The target is a HicA family toxin from a type II toxin-antitoxin system of Bacteroidota.

Target sequence: MFKYTANNLKKLETLLHEAGYIVRYEKGHFVSGYCVLEQKRVIVVNKYFEAESRINSLLEIMNQLPINEEELSEASRTFLAHNHLQTVKA

Its binding site combines two loops with neighbouring strands and the start of a helix. The binder is an antibody Fv, numbered sequentially along each chain.

Starting design: VH: EVQLVQSGAEVKKPGESLKISCKGSGYTSKNFAIGWVRQMPGKGLEWMGLIASRSGEIEYSPSFQGQVTISADKSITTAYLQWSSLKASDTAMYYCARSDLYTPEGVDSWGQGTLVTVSS VL: DIVMTQTPLSSPVTLGQPASISCRSSQSLLFIPGSNLLSWLQQRPGQPPRLLIYEASKRFSGVPDRFSGSGAGTDFTLKISRVEAEDVGVYYCMQTLQDPVTFGGGTKVEIK

Folding the sequences together gives this model.
């Protein structure tokens, strides 16, 4: 069962980094989102969110993004499988 | 409908403490922030800082860091702005404002204001 | 901090005529493509501010269509197509991209 913990947030951040995405936290008054900035693939998460809300934001954004699972570490692939998380193929 | 109701006007002397409140209702989202805004007589708006609803994180604008204390009750339905020792220059209208962090409208609701008058 | 510069300071307008207010930011307010985090507020005499426009051009719920916003990056404009008596007040631009939230100095709209 997926748990909304700081440890699982860190694992999601690591997975997205391995997939070529930059996860950034910013203090502002906006809905978290994804963009390409100067050819970098950037996910901007609202820093005022706590761990559960940050995880939900990342999962929601991740469902829209291509991820090549072969580029992920074994730990990250295990994390996906263990938690029944689906990816959009790259 | 979001409503923010602030505590009543205050007349104080320099050196006195003060705590004013902002009580919100009608929230549909759990992820919001309550900010405080100062408007000195005849002047514009100045953001003082905020408290985030879920994390309880408090962020101050640099010019207000150490000058006031922002806090809230446990449920963050009532936010507070607090001075330990008022100065005459604290005379102003103080607004609370809600920022909805799930919608693009952002800062979308304002309290009616609390007039604070500090004079000898 | 992002500095917001608003012009004019005062805009006396004949009833029924248009008004135009300019706001310039010290850095781009672009968040993601198509989204500039610039809002316009109206403060009627003796009242709190209220939200008119968000994301540079989108009208908040209940705001009449005579209010319109435009611009991107660092340059933004609020227009009132036909000023009515209830439009008297001070208008502020506000950036919400980066805390601390910062405001323009305000533009007083009044009937001449």
């Amino acid at each position: 069962m997926f748990k909304y913990t700081a440890n699982n947030l860190k694992k999601l951040e690591t997975l997205l980094h391995e997939a070529g995405y930059i996860v950034r936290y910013e203090k502002g008054h906006f809905v978290s989102g994804y963009c390409v900035l100067e050819q970098k693939r950037v996910i901007v998460v609202n820093k005022y969110f706590e761990a559960e809300s940050r995880i939900n934001s990342l999962l929601e954004i991740m469902n829209q993004l291509p991820i090549n699972e072969e580029e992920l570490s074994e730990a990250s692939r295990t994390f996906l499988a263990h938690n029944h998380l689906q990816t959009v193929k790259a | 409908e979001v409503q923010l109701v602030q505590s009543g006007a205050e007349v104080k002397k320099p050196g006195e403490s003060l705590k004013i409140s902002c009580k919100g209702s009608g929230y549909t989202s759990k992820n919001f922030a309550i900010g405080w805004v100062r408007q000195m007589p005849g002047k514009g708006l100045e953001w003082m800082g905020l408290i985030a609803s879920r994390s309880g994180e408090i962020e101050y604008s640099p010019s207000f860091q150490g000058q006031v204390t922002i806090s809230a009750d446990k449920s963050i339905t009532t936010a507070y702005l607090q001075w330990s020792s008022l100065k005459a220059s604290d005379t102003a209208m103080y607004y609370c404002a809600r920022s909805d962090l799930y919608t693009p409208e952002g800062v979308d609701s304002w309290g009616q204001g609390t007039l604070v008058t500090v004079s000898s | 901090d992002i500095v917001m510069t608003q012009t004019p300071l005062s805009s006396p307008v004949t009833l029924g005529q248009p008004a135009s207010i300019s706001c310039r930011s010290s850095q781009s307010l672009l968040f993601i493509p198509g989204s500039n985090l610039l809002s316009w507020l109206q403060q009627r005499p003796g009242q709190p501010p209220r939200l008119l426009i968000y994301e540079a051009s989108k009208r908040f719920s209940g705001v009449p269509d005579r209010f319109s916003g435009s611009g991107a990056g660092t340059d933004f404009t609020l227009k009132i197509s036909r000023v009515e008596a209830e439009d008297v007040g001070v208008y502020y631009c506000m950036q919400t991209l980066q805390d601390p939230v910062t405001f323009g100095g305000g533009t007083k709209v009044e009937i001449k």

One target loop presents Lys27, His29 and Phe30, and the other Tyr48, Phe49 and Glu50. In the starting design, light-chain Asp99 spans both, while the first light-chain loop reaches target Cys35 and Val44 on the strands. None of these antibodies was made or assayed, and their structures and binding outcomes are all computed. Each variant is built from, and compared with, the best design so far.

## Variant 1: Both chains

Heavy-chain Ser55 to His and Glu59 to Asp, with light-chain Leu37 to Glu and Asp99 to Asn, give what is expected to be a weaker binder. Originally, heavy-chain Glu59 forms a salt bridge with target Lys27, light-chain Leu37 rests against target Phe30, and light-chain Asp99 hydrogen-bonds to target Lys27, His29 and Tyr48. The variant cannot be placed reliably, so a shortened salt-bridge partner and a charge beside an aromatic ring are only possible causes.

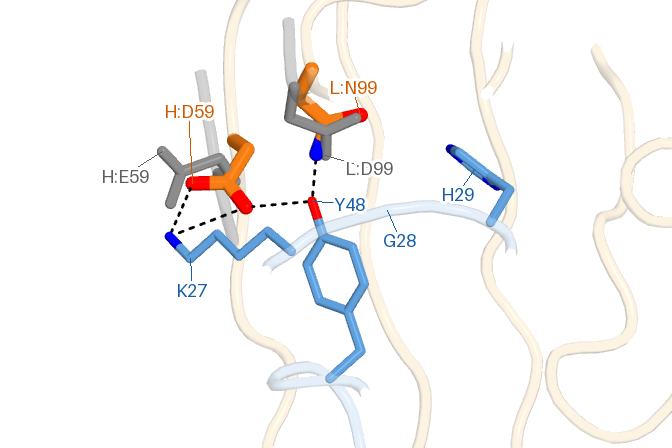
Light-chain Asp99 to Asn and heavy-chain Glu59 to Asp, with old side chains gray, new ones orange, and target Lys27, His29 and Tyr48 blue. These views use one predicted model apiece and draw its polar contacts as dashes; only those that persist from model to model count as bonds in the text.

## Variant 2: Heavy-chain 104

With heavy-chain Pro104 to Asn, the antibody is expected to be a stronger binder. Proline only grazes target Val31, whereas asparagine hydrogen-bonds to its backbone and lies against target Phe30. The amide offers polar groups that proline lacks, apparently outweighing the lost contacts of heavy-chain Leu101 with target Tyr48 and heavy-chain Val107 with target His29. The mutation is carried forward.

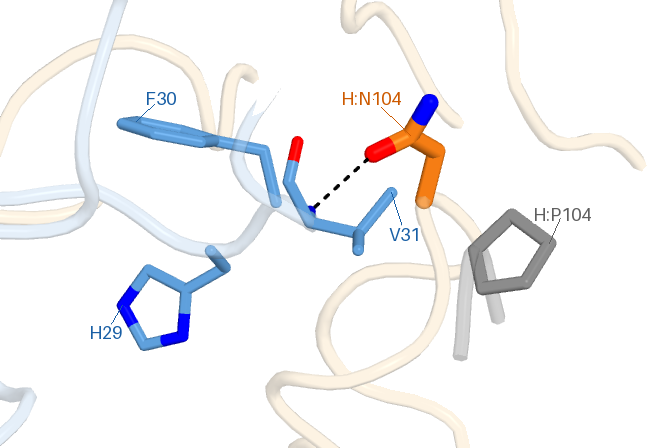
Heavy-chain Pro104 to Asn beside target His29, Phe30 and Val31.

## Variant 3: Light-chain 32 and 33

Light-chain Ile32 to Val and Pro33 to Asp together are expected to make a stronger binder. Both original residues lean on target Cys35. Valine settles across target Gly33, Tyr34, Cys35, Val42 and Val44, while aspartate merely brushes Tyr34. The smaller hydrophobic side chain may fit these strands better, or removing proline may let the loop adjust. Both mutations are kept.

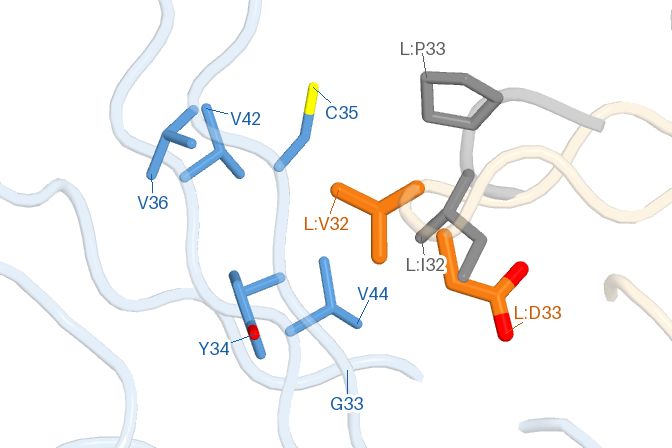
Light-chain Ile32 to Val and Pro33 to Asp near target Gly33, Tyr34, Cys35, Val42 and Val44.

## Variant 4: Heavy-chain 55

The variant carrying heavy-chain Ser55 to Arg is expected to be a much weaker binder. Serine hydrogen-bonds to the backbone of target Tyr48, and with arginine no dependable complex emerges. Although target Glu50 offers an opposite charge nearby, there is probably too little room for so long a side chain.

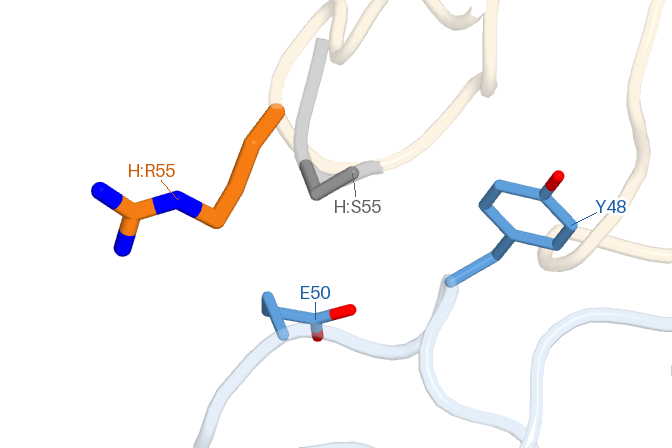
Heavy-chain Ser55 to Arg, overlaid on the earlier design's pose, near target Tyr48 and Glu50.

## Variant 5: Mainly the light chain

Heavy-chain Asn31 to Val joins light-chain Val32 to Thr, Leu37 to Met and Asp99 to Glu, and a much weaker binder is expected. Its binding geometry is uncertain. Valine cannot reproduce the hydrogen bond from heavy-chain Asn31 to target Ser53, threonine brings a hydroxyl to the hydrophobic strand patch, methionine may sit differently on target Phe30, and glutamate may overreach target His29 and Tyr48. Any of these could contribute.

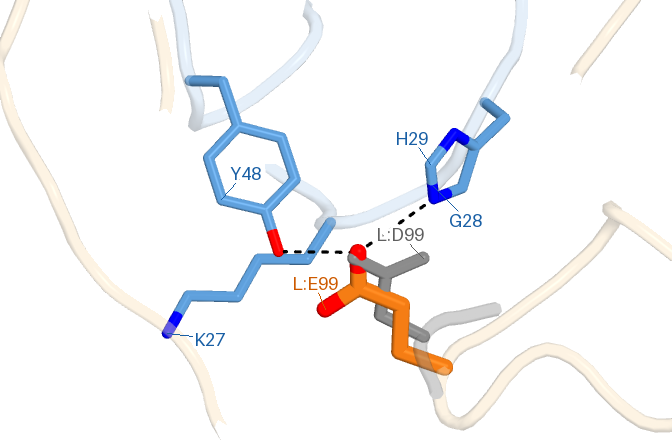
Light-chain Asp99 to Glu among target Lys27, His29 and Tyr48.

## Variant 6: Mainly the heavy chain

Combining heavy-chain Ala52 to Phe, Ser99 to Tyr and Thr103 to Tyr with light-chain Val32 to Met is expected to give a much weaker binder. The original residues meet target Tyr48, His29, the Val31 backbone and the strand patch, respectively. Every replacement is larger, which suggests crowding, though the model yields no trustworthy arrangement to show it.

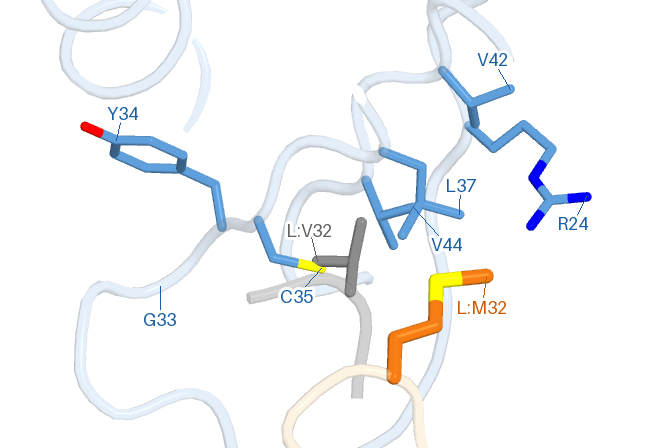
Light-chain Val32 to Met facing target Tyr34, Cys35, Val42 and Val44.

## Variant 7: Two pairs of mutations

Heavy-chain Arg54 to Gly and Ser55 to Thr, with light-chain Asp33 to Thr and Ser35 to Val, are expected to produce a stronger binder. The arginine's salt bridges to target Glu50 and Glu52 disappear, but heavy-chain Lys30 takes over both, perhaps because glycine leaves it room. Heavy-chain position 55 trades its hydrogen bond to the target Tyr48 backbone for packing against Glu50.

Light-chain Thr33 lies against target Gly33, where aspartate only skimmed Tyr34, and light-chain position 35 has no lasting contact either way. These changes seem to outweigh losses elsewhere, including the backbone hydrogen bond between heavy-chain Thr103 and target Val31. All four mutations are retained, although their separate contributions are unknown.

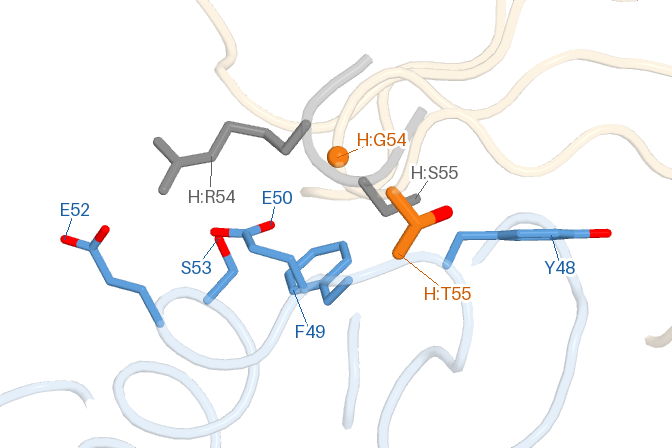
Heavy-chain Arg54 to Gly and Ser55 to Thr beside target Tyr48, Glu50 and Glu52.

## Variant 8: Light-chain 31 and 99

After light-chain Phe31 to Tyr and Asp99 to Glu, the design is expected to be a much weaker binder. Tyrosine keeps target Phe30 and hydrogen-bonds to the Val31 backbone, but loses Val44. Glutamate still bonds to target His29 and Tyr48, yet the backbone-to-backbone hydrogen bond with Lys27 is gone. Its extra methylene may displace the loop, though either mutation could be responsible.

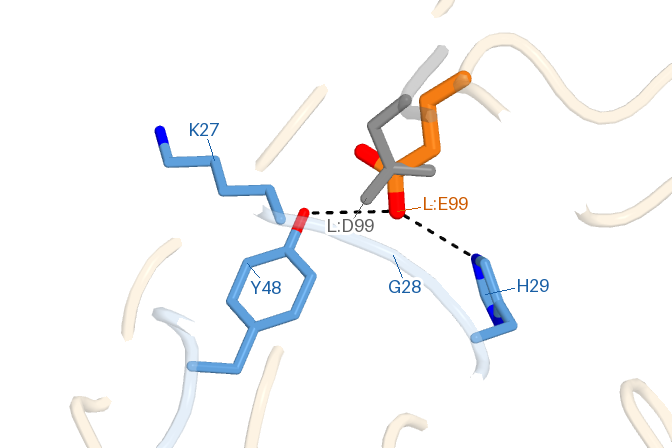
Light-chain Asp99 to Glu with target Lys27, Gly28, His29 and Tyr48.

## Variant 9: Heavy-chain 54 and 104

Heavy-chain Gly54 to Ser and Asn104 to Asp are expected to yield a much weaker binder. Serine adds a hydrogen bond to the target Tyr48 backbone, where glycine makes little contact. Aspartate still bonds to the target Val31 backbone but leaves Phe30. A charge near that ring may be costly, or the loop at heavy-chain position 54 may need glycine's flexibility.

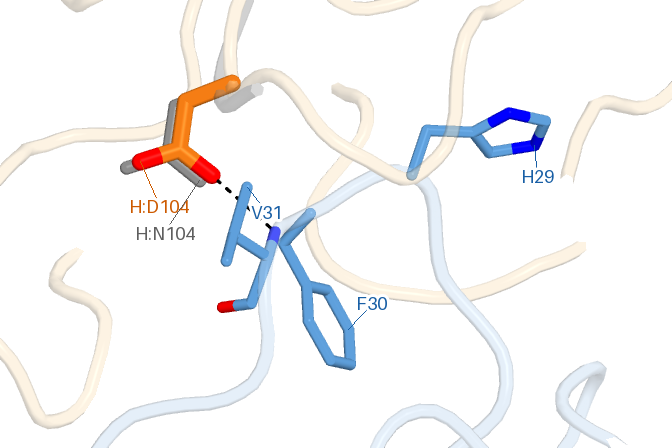
Heavy-chain Asn104 to Asp next to target His29, Phe30 and Val31.

## Variant 10: Four loops

This variant carries heavy-chain Lys30 to Thr, Gly56 to Ser and Tyr102 to Glu, plus light-chain Thr33 to Asn, and is expected to be a weaker binder. The lysine's salt bridges to target Glu50 and Glu52 vanish, and glutamate hardly reaches target Phe49, against which tyrosine lay. Asparagine gives up target Gly33, while heavy-chain position 56 stays unengaged. Lost charge pairing and aromatic packing are both plausible causes.

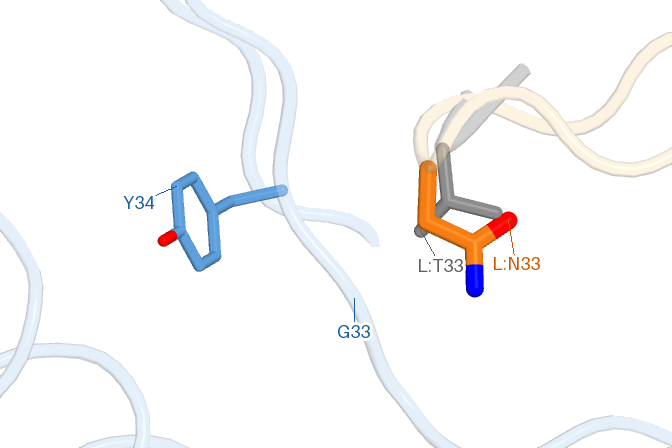
Light-chain Thr33 to Asn by target Gly33 and Tyr34.

## Variant 11: The first loop of each chain

With heavy-chain Asn31 to Ile and light-chain Thr33 to Met, a weaker binder is expected. Isoleucine preserves contact with target Phe49 but cannot hydrogen-bond to Ser53. Methionine exchanges packing on target Gly33 for glancing contact with Tyr34 and Cys35, and light-chain Val32 loses target Val42. Added hydrophobicity seems a poor substitute for these specific contacts.

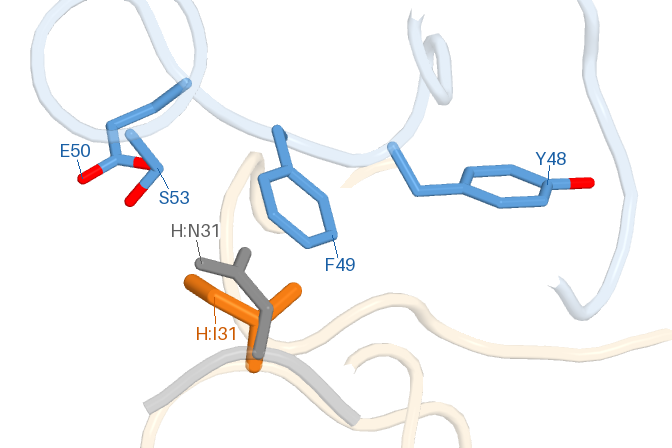
Heavy-chain Asn31 to Ile near target Phe49 and Ser53.

## Variant 12: Heavy-chain 55 and 99

Heavy-chain Thr55 to Leu and Ser99 to His give what is expected to be a much weaker binder. Leucine still meets target Glu50, and histidine, like serine, touches and hydrogen-bonds to target His29, so these contacts do not explain the result. Extra bulk may shift the interface, since heavy-chain Asn104 moves its packing from target Phe30 to Val31 and light-chain Val32 loses target Val42.

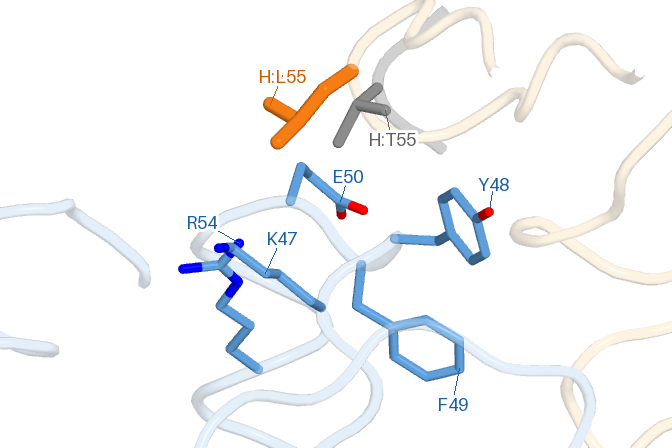
Heavy-chain Thr55 to Leu alongside target Tyr48, Phe49 and Glu50.

## Variant 13: Heavy-chain 31 and light-chain 99

Pairing heavy-chain Asn31 to Phe with light-chain Asp99 to Arg is expected to make a much weaker binder. The modelled complex is too uncertain to read. Phenylalanine lacks the amide that bonds to target Ser53, and arginine puts a long, positive side chain near target Lys27, probably disrupting the hydrogen bonds that aspartate makes to His29 and Tyr48.

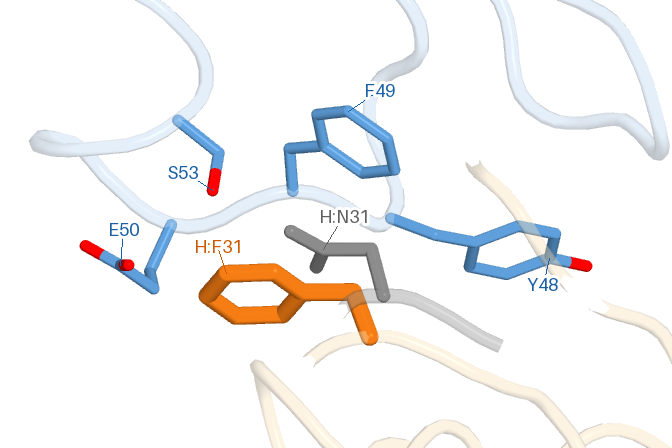
Heavy-chain Asn31 to Phe with target Tyr48, Phe49 and Ser53.

## Variant 14: Two threonines

The antibody with heavy-chain Thr55 to Ser and Thr103 to Ser is expected to be a weaker binder. Heavy-chain position 55 swaps packing against target Glu50 for hydrogen bonds with the Tyr48 backbone. Heavy-chain position 103 remains at the fringe of target His29, Phe30 and Val31, and light-chain Val32 loses target Gly33. The contacts leave unclear which missing methyl group matters.

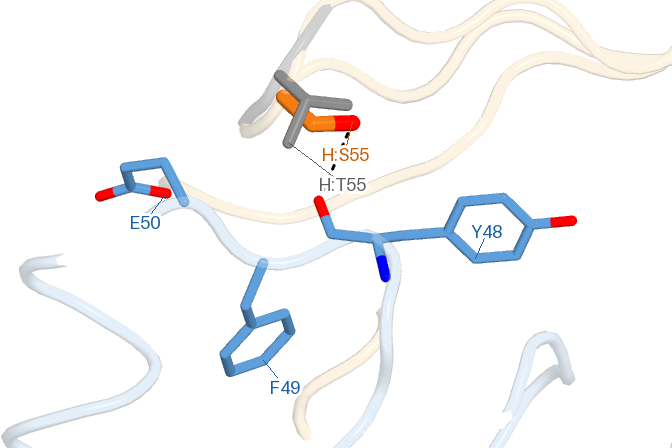
Heavy-chain Thr55 to Ser beside target Tyr48, Phe49 and Glu50.

## Variant 15: Heavy-chain 30 and 50

Heavy-chain Lys30 to Gly and Leu50 to Lys are expected to result in a much weaker binder. Glycine forfeits the salt bridges to target Glu50 and Glu52. Where leucine rested on target Tyr48, lysine hydrogen-bonds to both Tyr48 and His29, while light-chain Asp99 loses its own bond to that histidine. The new charge may therefore compete with an existing network.

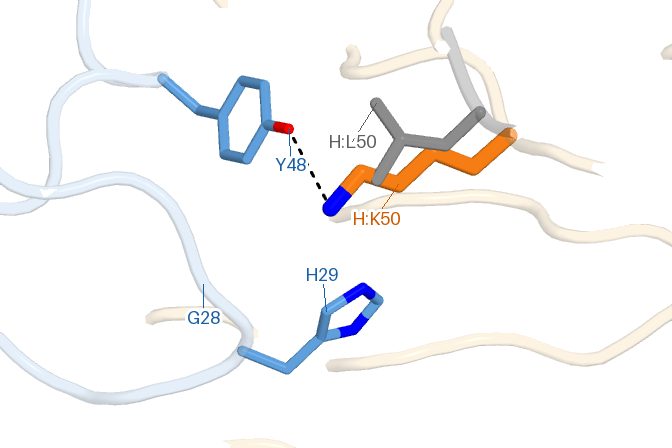
Heavy-chain Leu50 to Lys near target Gly28, His29 and Tyr48.

## Variant 16: Heavy-chain 103 and light-chain 31

When heavy-chain Thr103 to Ser accompanies light-chain Phe31 to His, the result is expected to be a much weaker binder. Serine stays as peripheral as threonine. Histidine retains target Phe30 and gains a hydrogen bond to Glu26, but loses Val44, as tyrosine did. Heavy-chain Trp47 also parts from target His29. A nonpolar ring may suit this spot better, although that mutation is not isolated.

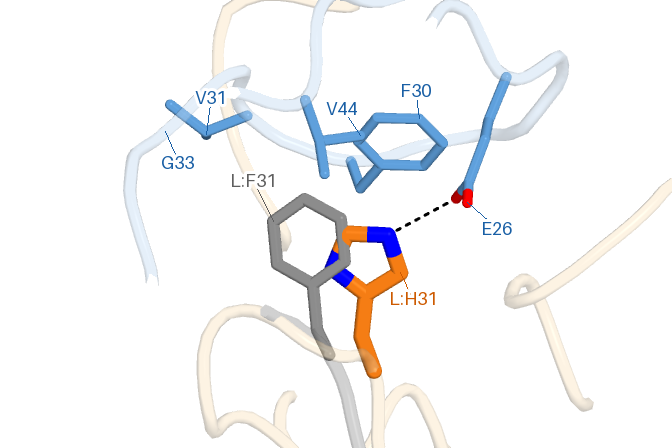
Light-chain Phe31 to His among target Glu26, Phe30 and Val44.

## Variant 17: Around the first light-chain loop

Heavy-chain Ala52 to Val, with light-chain Phe31 to Met, Val32 to Ser and Thr33 to Gln, is expected to give a much weaker binder. The new valine keeps target Tyr48, methionine still covers target Phe30 and Val44, and glutamine pairs its backbone with that of target Tyr34. Serine, however, retains only Gly33 of the target's strand patch, and heavy-chain Lys30 loses its salt bridges. These losses plausibly dominate.

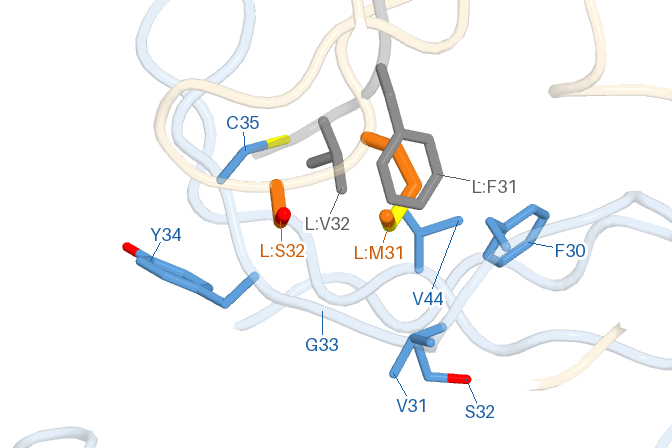
Light-chain Phe31 to Met and Val32 to Ser facing target Phe30, Gly33, Cys35 and Val44.

## Variant 18: Serine at heavy-chain 55

With heavy-chain Thr55 to Ser alone, the design is expected to be about as strong a binder as before. Hydrogen bonds to the target Tyr48 backbone replace packing against Glu50, and heavy-chain Thr103 regains its backbone bond to target Val31. This apparently even trade implicates heavy-chain Thr103 to Ser, alone or in combination, in variant 14. The best design so far keeps its threonine.

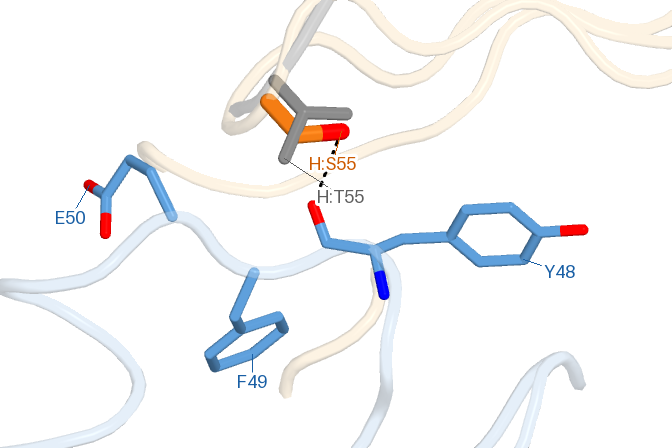
Heavy-chain Thr55 to Ser near target Tyr48, Phe49 and Glu50.

## The final design

Variant 7 is the best overall and is expected to be a much stronger binder than the start. It carries heavy-chain Arg54 to Gly, Ser55 to Thr and Pro104 to Asn, and light-chain Ile32 to Val, Pro33 to Thr and Ser35 to Val.

Final design: VH: EVQLVQSGAEVKKPGESLKISCKGSGYTSKNFAIGWVRQMPGKGLEWMGLIASGTGEIEYSPSFQGQVTISADKSITTAYLQWSSLKASDTAMYYCARSDLYTNEGVDSWGQGTLVTVSS VL: DIVMTQTPLSSPVTLGQPASISCRSSQSLLFVTGVNLLSWLQQRPGQPPRLLIYEASKRFSGVPDRFSGSGAGTDFTLKISRVEAEDVGVYYCMQTLQDPVTFGGGTKVEIK

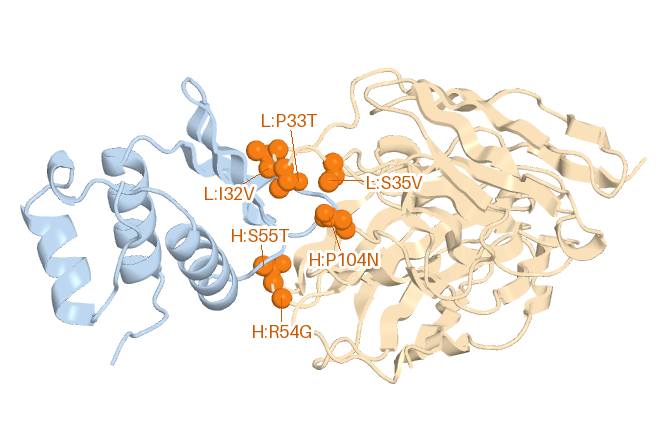
The whole final complex, with the target pale blue, the binder pale orange and side chains that differ from the start as orange spheres.

Around target Lys27, His29 and Tyr48, the predictions favor a compact polar network: light-chain Asp99 and Thr96 and a small heavy-chain Ser99, with heavy-chain Glu57 and Glu59 pairing with the lysine and nonpolar heavy-chain Leu50 and Ala52 against the tyrosine. For target Phe30 and the strands, they favor hydrophobic light-chain Phe31, Val32 and Leu37, joined by a neutral amide at heavy-chain 104 that bonds to the target Val31 backbone. On the other side, they favor heavy-chain Tyr102 and Asn31 against target Phe49, the latter also bonding to Ser53, and a positive heavy-chain Lys30 facing target Glu50 and Glu52.

Heavy-chain position 55 accepts serine or threonine but disfavors arginine. The predictions also argue against enlarging position 99 of either chain and against placing polar or charged groups on the hydrophobic contacts, although these preferences rest on combined mutations. Overall, they favor side chains that fit closely and preserve their neighbours' contacts over those that add a hydrogen bond at the expense of that fit.